Fitting a minibinder to a Zn-ribbon domain-containing OB-fold protein

The chemical problem here is how to cover exposed hydrophobic side chains on a set of β-strands while also suiting the polar groups and loops around them. The target is a Zn-ribbon domain-containing OB-fold protein from Sphingomonadaceae, and the binder has 63 residues. Nothing here is measured: all structures and effects on binding are computed.

Target sequence: MTTPPVERIAIKEGLFAGPLDNIEDVHLAGSKCRSCQEVGLGQLDVCPNCGADDLVPVTLGDVGTLYTYTIVRHRPPGNYQGPAEFKPFGLGLVEVDGAIRVMAPLLPAINDIRIGMELRLHPYVLRTTDTGAEVVAFAYDATGEQK

Starting binder: GKPYKEVYVNKNGEVFAFDESEKRLIPVKLKEDVEKMTDEELKKLLKSRGFKKVYIFEDFFFQ

The binder sets Y8, F16, F18 and L25 from its first three strands against the target surface formed by Y67 through T70, L91, L93 and M103. Its phenylalanine-rich tail reaches toward target I11, F89, P105 and F138. Each variant is made from, and compared with, the current lead, initially this starting design.

Changing F to E at position 18, in the binder's second strand, brings a large predicted loss. F18 lies against target Y67 and L93, whereas the glutamate variant cannot be placed reliably on the target. A carboxylate probably pays too much to shed its water beside these side chains.

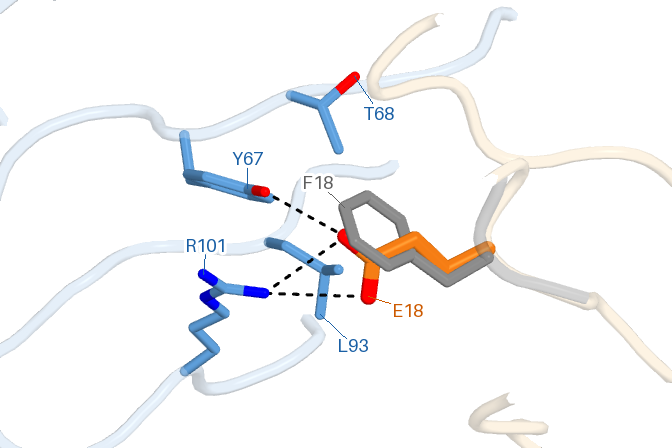
F to E at position 18 near target Y67, T68, L93 and R101, with the old side chain gray, the new one orange and target residues blue. Here and below, any dashes link polar atoms that lie close in one sampled model; the discussion ignores those that don't recur across predictions.

With F to M at position 57, in the tail, predicted affinity decreases. The ring touches target L91 and M103; methionine keeps M103 but trades L91 for V102. A flexible chain may fill this spot less well than a flat ring.

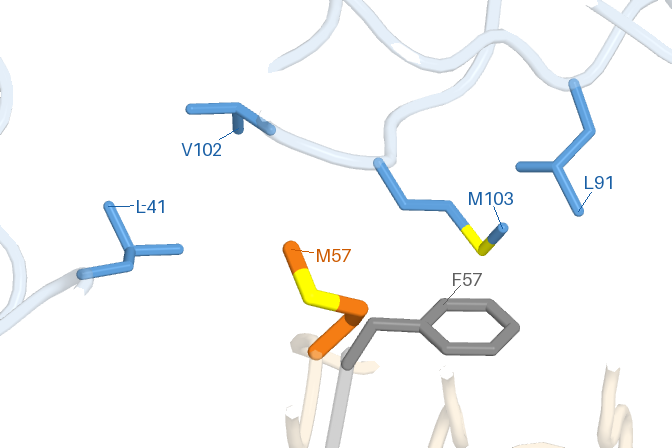
F to M at position 57, with target L41, L91, V102 and M103.

F to H at position 62 is predicted to bind more weakly. This tail residue leaves target F89, L106 and L107 for Q81, P83 and L126, while binder F57 shifts from L91 to L41 and V102. The more polar ring seems less able to hold the tail on its hydrophobic patch.

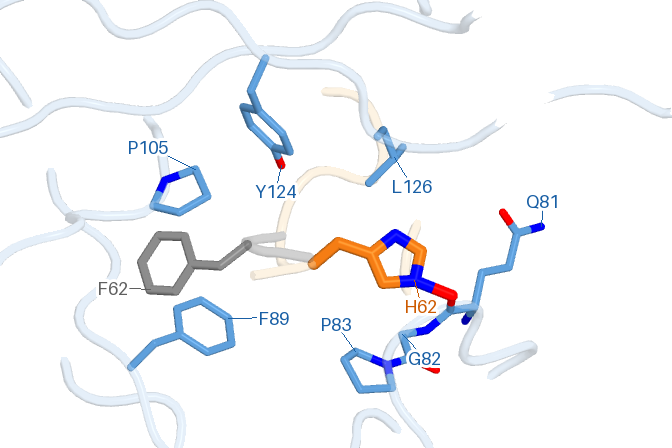
F to H at position 62, with target residues including Q81, P83, F89 and L126.

A variant combining F to L at positions 16, 18 and 57 with K to F at position 53 gives a predicted loss. Binder L18 still reaches target Y67 and L93, but L16 only grazes T70 and L91, and L57 keeps M103 without L91. In the fourth strand, F53 rests on target P48 and N49 but lacks the lysine's hydrogen bond to N49. Thinner coverage of L91 is a plausible cause, though the edits cannot be separated here.

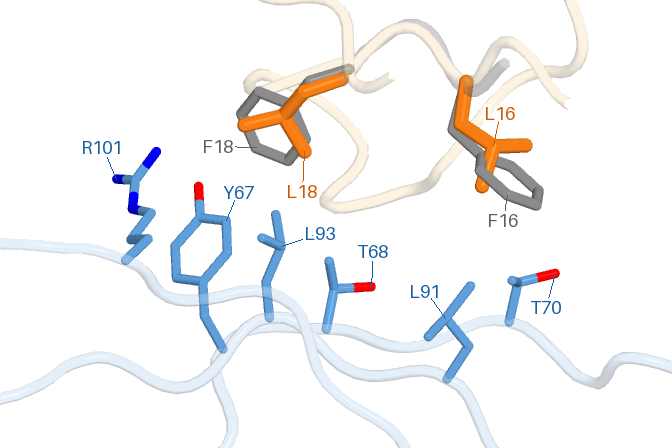
F to L at positions 18 and 16, with target Y67, T68, T70, L91, L93 and R101.

On changing F to W at position 18, predicted affinity decreases sharply. Tryptophan retains target Y67 and L93 and adds T68, while binder K23 loses its contact with Y67. The indole may be too bulky, but these contacts hardly explain so large a drop.

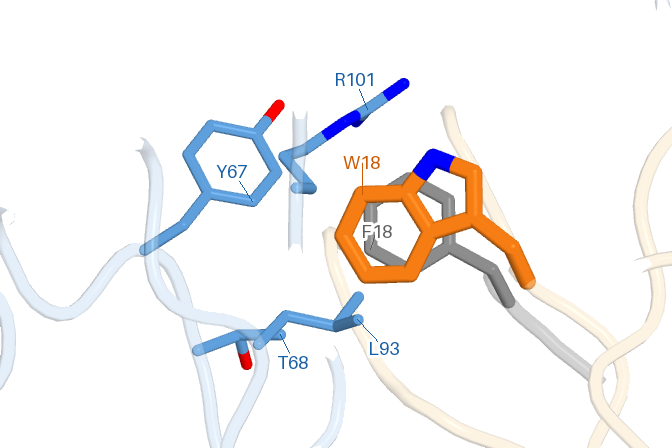
F to W at position 18, with target Y67, T68, L93 and R101.

Together, E to G at position 14, L to S at 25, D to E at 39 and K to Q at 53 make a design far less likely to bind, by the model. No dependable complex emerges. In the current lead, binder L25 spans target T68, Y69, T70, L93 and M103, which a small polar serine could scarcely cover. It is only a suspect, since the other edits alter residues that meet target P76, K12 and N49.

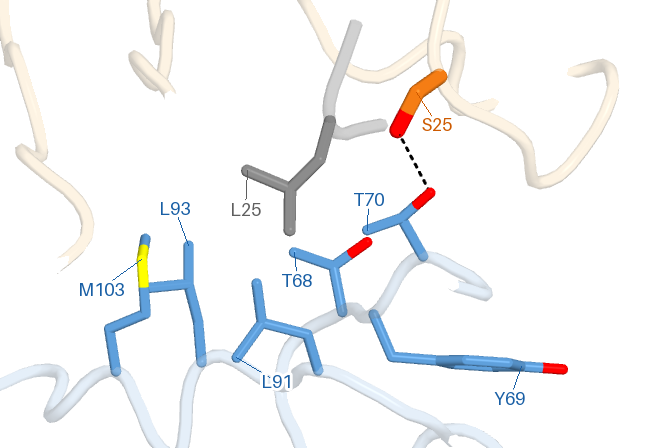
L to S at position 25, with target T68, Y69, T70, L91, L93 and M103.

K to L at position 23, in the third strand, is a predicted loss. Both side chains lie against target Y67, and the backbone hydrogen bond to T68 survives. Binder K53 even gains a salt bridge to target E38, so the contacts leave this result unexplained.

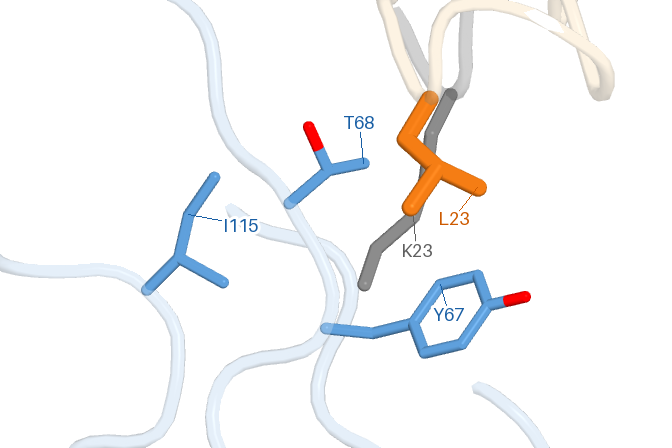
K to L at position 23, with target Y67, T68 and I115.

Predicted affinity decreases with D to N at position 39, in the binder's helix. Aspartate forms a salt bridge with target K12, and the neutral amide finds no lasting partner. Because the two are nearly the same shape, the missing charge is the likely cause, although contacts also shift elsewhere, with binder F57 leaving target L91.

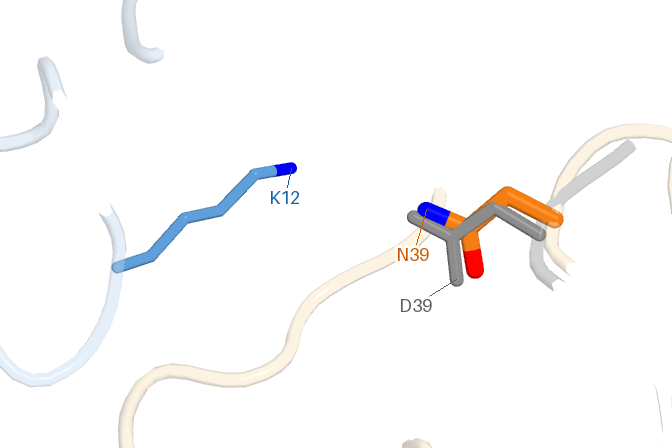
D to N at position 39, with target K12.

The combination of Y to F at position 8, E to K at 14, E to D at 20 and F to Y at 60 is predicted to bind more weakly. Binder F8 keeps target L93 and M103, while K14 only brushes V72 and P76, and D20 skims Y67. Binder Y60 gives up target P105 and makes a backbone hydrogen bond to Y124, which binder F61 loses. Binder E35 also lets go of target G78 and N79. New salt bridges to target R101 and E38 apparently do not compensate, and no single edit can be blamed.

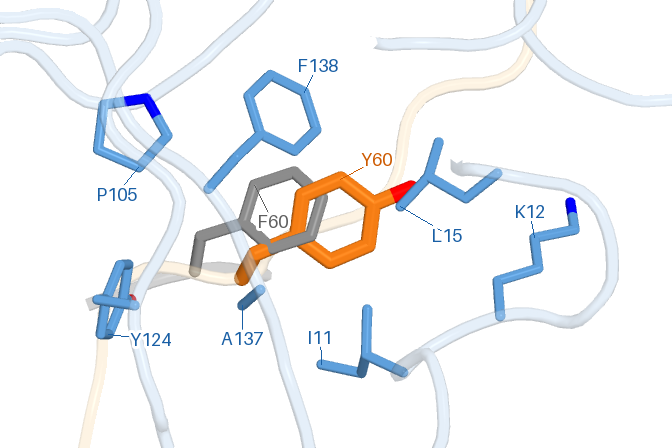
F to Y at position 60, with target residues including I11, P105, Y124, A137 and F138.

Y to E at position 8, in the first strand, produces a large predicted loss. The tyrosine covers target L93 and M103, and with glutamate the model finds no convincing placement. As at position 18, putting a charge against hydrophobic side chains is the probable cost.

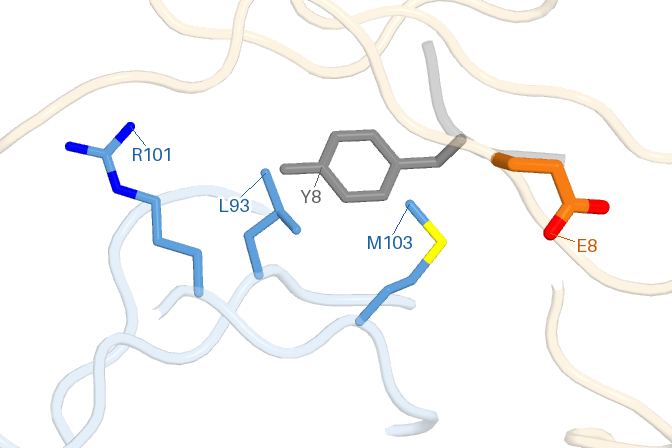
Y to E at position 8, with target L93, R101 and M103.

With Y to F at position 8, K to A at 53, F to L at 61 and F to W at 62, the design is much less likely to bind, by the model. Its position on the target becomes uncertain. F8 kept its contacts in an earlier variant, so suspicion falls more on the others. Alanine cannot reproduce the lysine's hydrogen bond to target N49, and the tail edits replace rings that sat against target Y80 and G82, and against F89, L106 and L107.

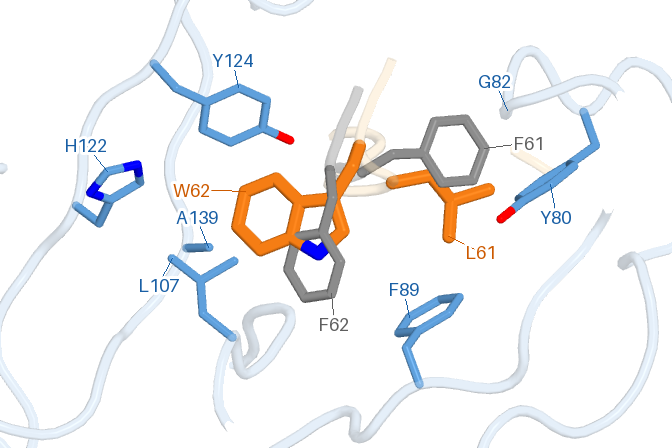
F to W at position 62 and F to L at 61, with the variant laid onto the earlier design's pose near target Y80, G82, F89, L107 and Y124.

Changing N to F at position 12, L to G at 25, K to D at 53 and F to L at 60 makes predicted affinity decrease steeply. There is no trustworthy arrangement from which to read new contacts. Binder N12 had only skirted the target's P76 to Y80 loop, whereas glycine removes the broadly engaged L25 side chain and may loosen its strand. Reversing the charge at 53 or shrinking 60 could also contribute.

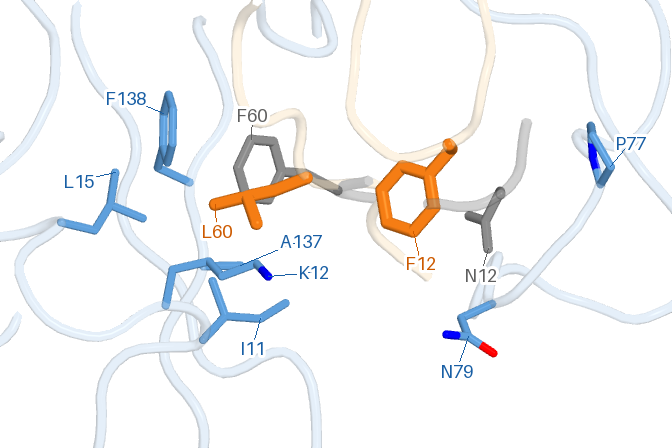
F to L at position 60 and N to F at 12, with target residues including I11, P77, N79, A137 and F138.

E to M at position 14, in the second strand, gives a predicted gain. Glutamate touches target P76, while methionine reaches both P76 and V72. An uncharged, flexible chain plausibly suits this nonpolar pair better than glutamate or the lysine tried earlier. This variant becomes the current lead.

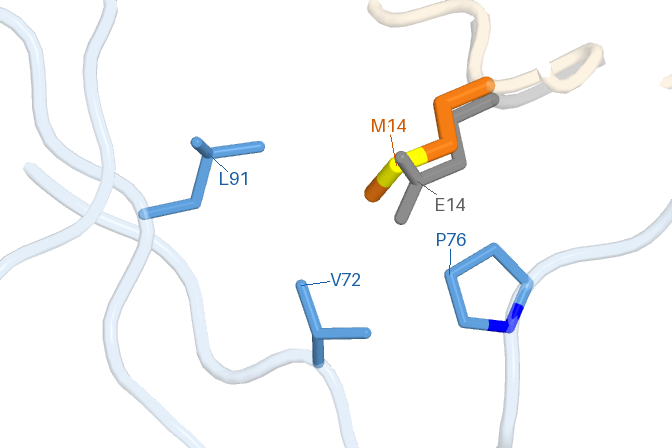
E to M at position 14, with target V72, P76 and L91.

F to L at position 18 leaves predicted affinity essentially unchanged. Leucine keeps target Y67 and L93, and binder E20 gains a salt bridge to target R101. Taken with glutamate and tryptophan, this suggests that moderate size and hydrophobicity matter more here than aromaticity. It also hints that the earlier combination containing L18 suffered from its other edits. The current lead keeps F18.

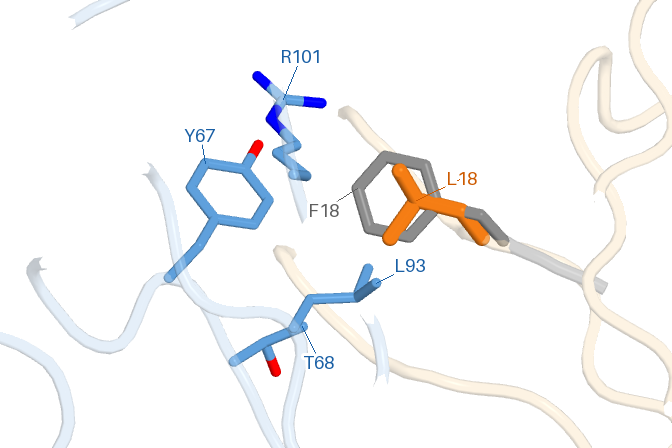
F to L at position 18, with target Y67, T68, L93 and R101.

Q to N at position 63 makes no appreciable predicted difference. The binder's terminal residue goes from grazing target P83 to grazing K87, so neither amide appears to contribute much. Q63 stays.

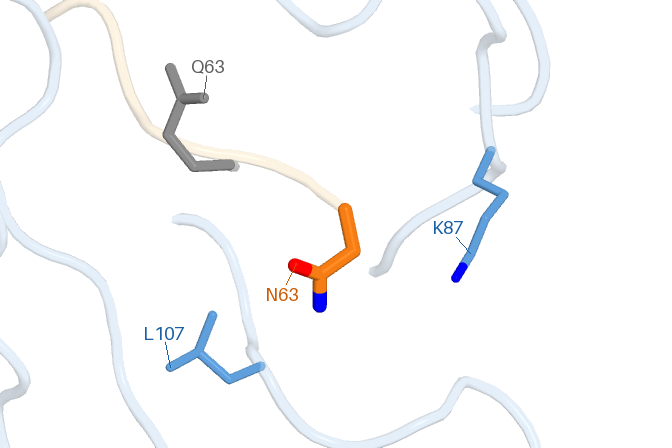
Q to N at position 63, with the old binder laid onto the new pose near target K87 and L107.

With E to S at position 35, the design is about as likely to bind, by the model. This loop glutamate touches target G78 and hydrogen-bonds to the backbone of N79, which serine only brushes. Water may replace such a bond at little cost. The edit is not carried forward.

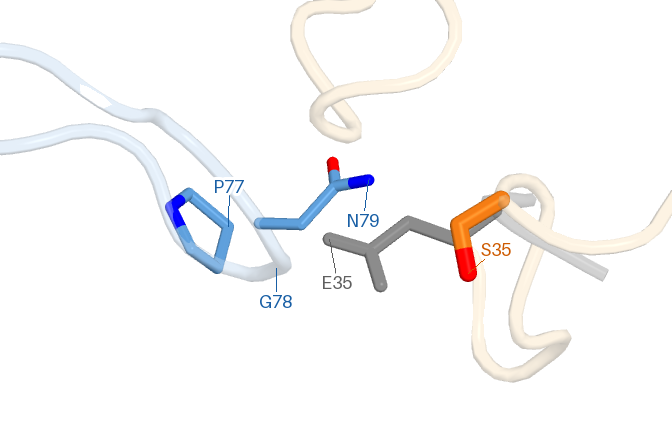
E to S at position 35, with target P77, G78 and N79.

A variant carrying F to Y at position 16, L to M at 46, E to Q at 58 and F to I at 60 is predicted to bind more tightly. Binder Y16 adds target M103 to T70 and L91, while helix position 46 has no persistent target contact before or after. Position 58 leaves target I11 and K12 to lie against F138 and hydrogen-bond to its backbone. Binder F60, which in the current lead's model sits on target F89, L91 and P105, keeps F89 and P105 as isoleucine, and binder F61 moves onto target I11. Wider strand coverage and a resettled tail may both help, but the gain belongs to the set, and all four edits are kept.

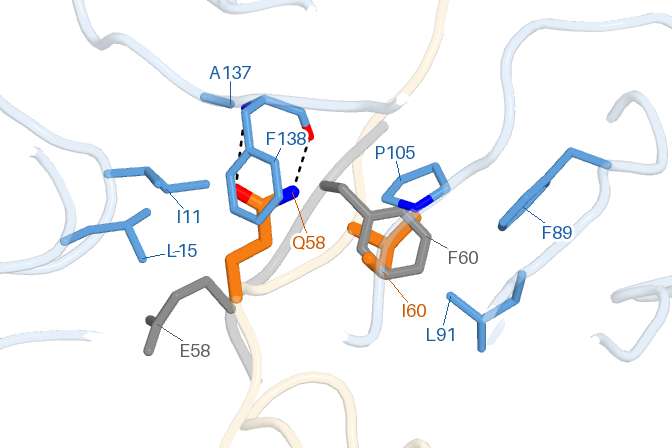
F to I at position 60 and E to Q at 58, with target residues including I11, F89, L91, P105 and F138.

That variant is the best overall, carrying M14, Y16, M46, Q58 and I60. Its interface is modelled with confidence, and its predicted gain over the start is large.

Final binder: GKPYKEVYVNKNGMVYAFDESEKRLIPVKLKEDVEKMTDEELKKLMKSRGFKKVYIFQDIFFQ

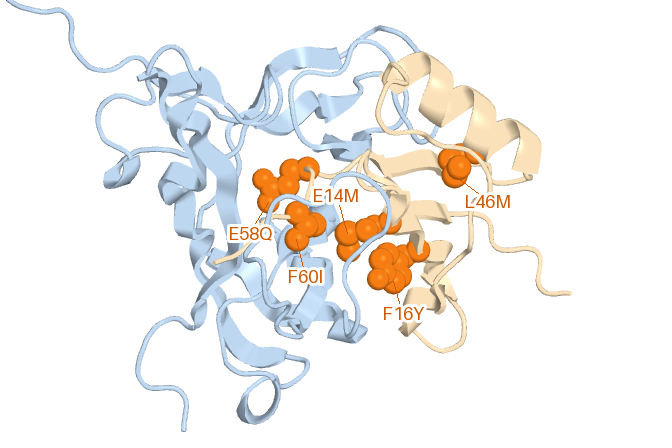
The whole final complex, with the target pale blue, the binder pale orange and side chains that differ from the start as orange spheres.

The predictions favor continuous hydrophobic cover over target Y67, T70, L91, L93 and M103. That means an aromatic ring at binder position 8, phenylalanine or leucine at 18, and phenylalanine at 57, with tyrosine at 16 and leucine at 25 supported only by combined edits. Around that patch they favor methionine at 14 for target V72 and P76, aspartate at 39 for target K12, and lysine over leucine at 23. In the tail, F62 and I60 cover target F89 and P105, while Q58 and F61 hydrogen-bond to target F138 and Y124, though only position 62 is tested alone. Positions 35 and 63 look tolerant. The predictions argue against glutamate at 8 or 18, tryptophan at 18, methionine at 57, histidine at 62, neutralizing 39 and, less certainly, shrinking 25.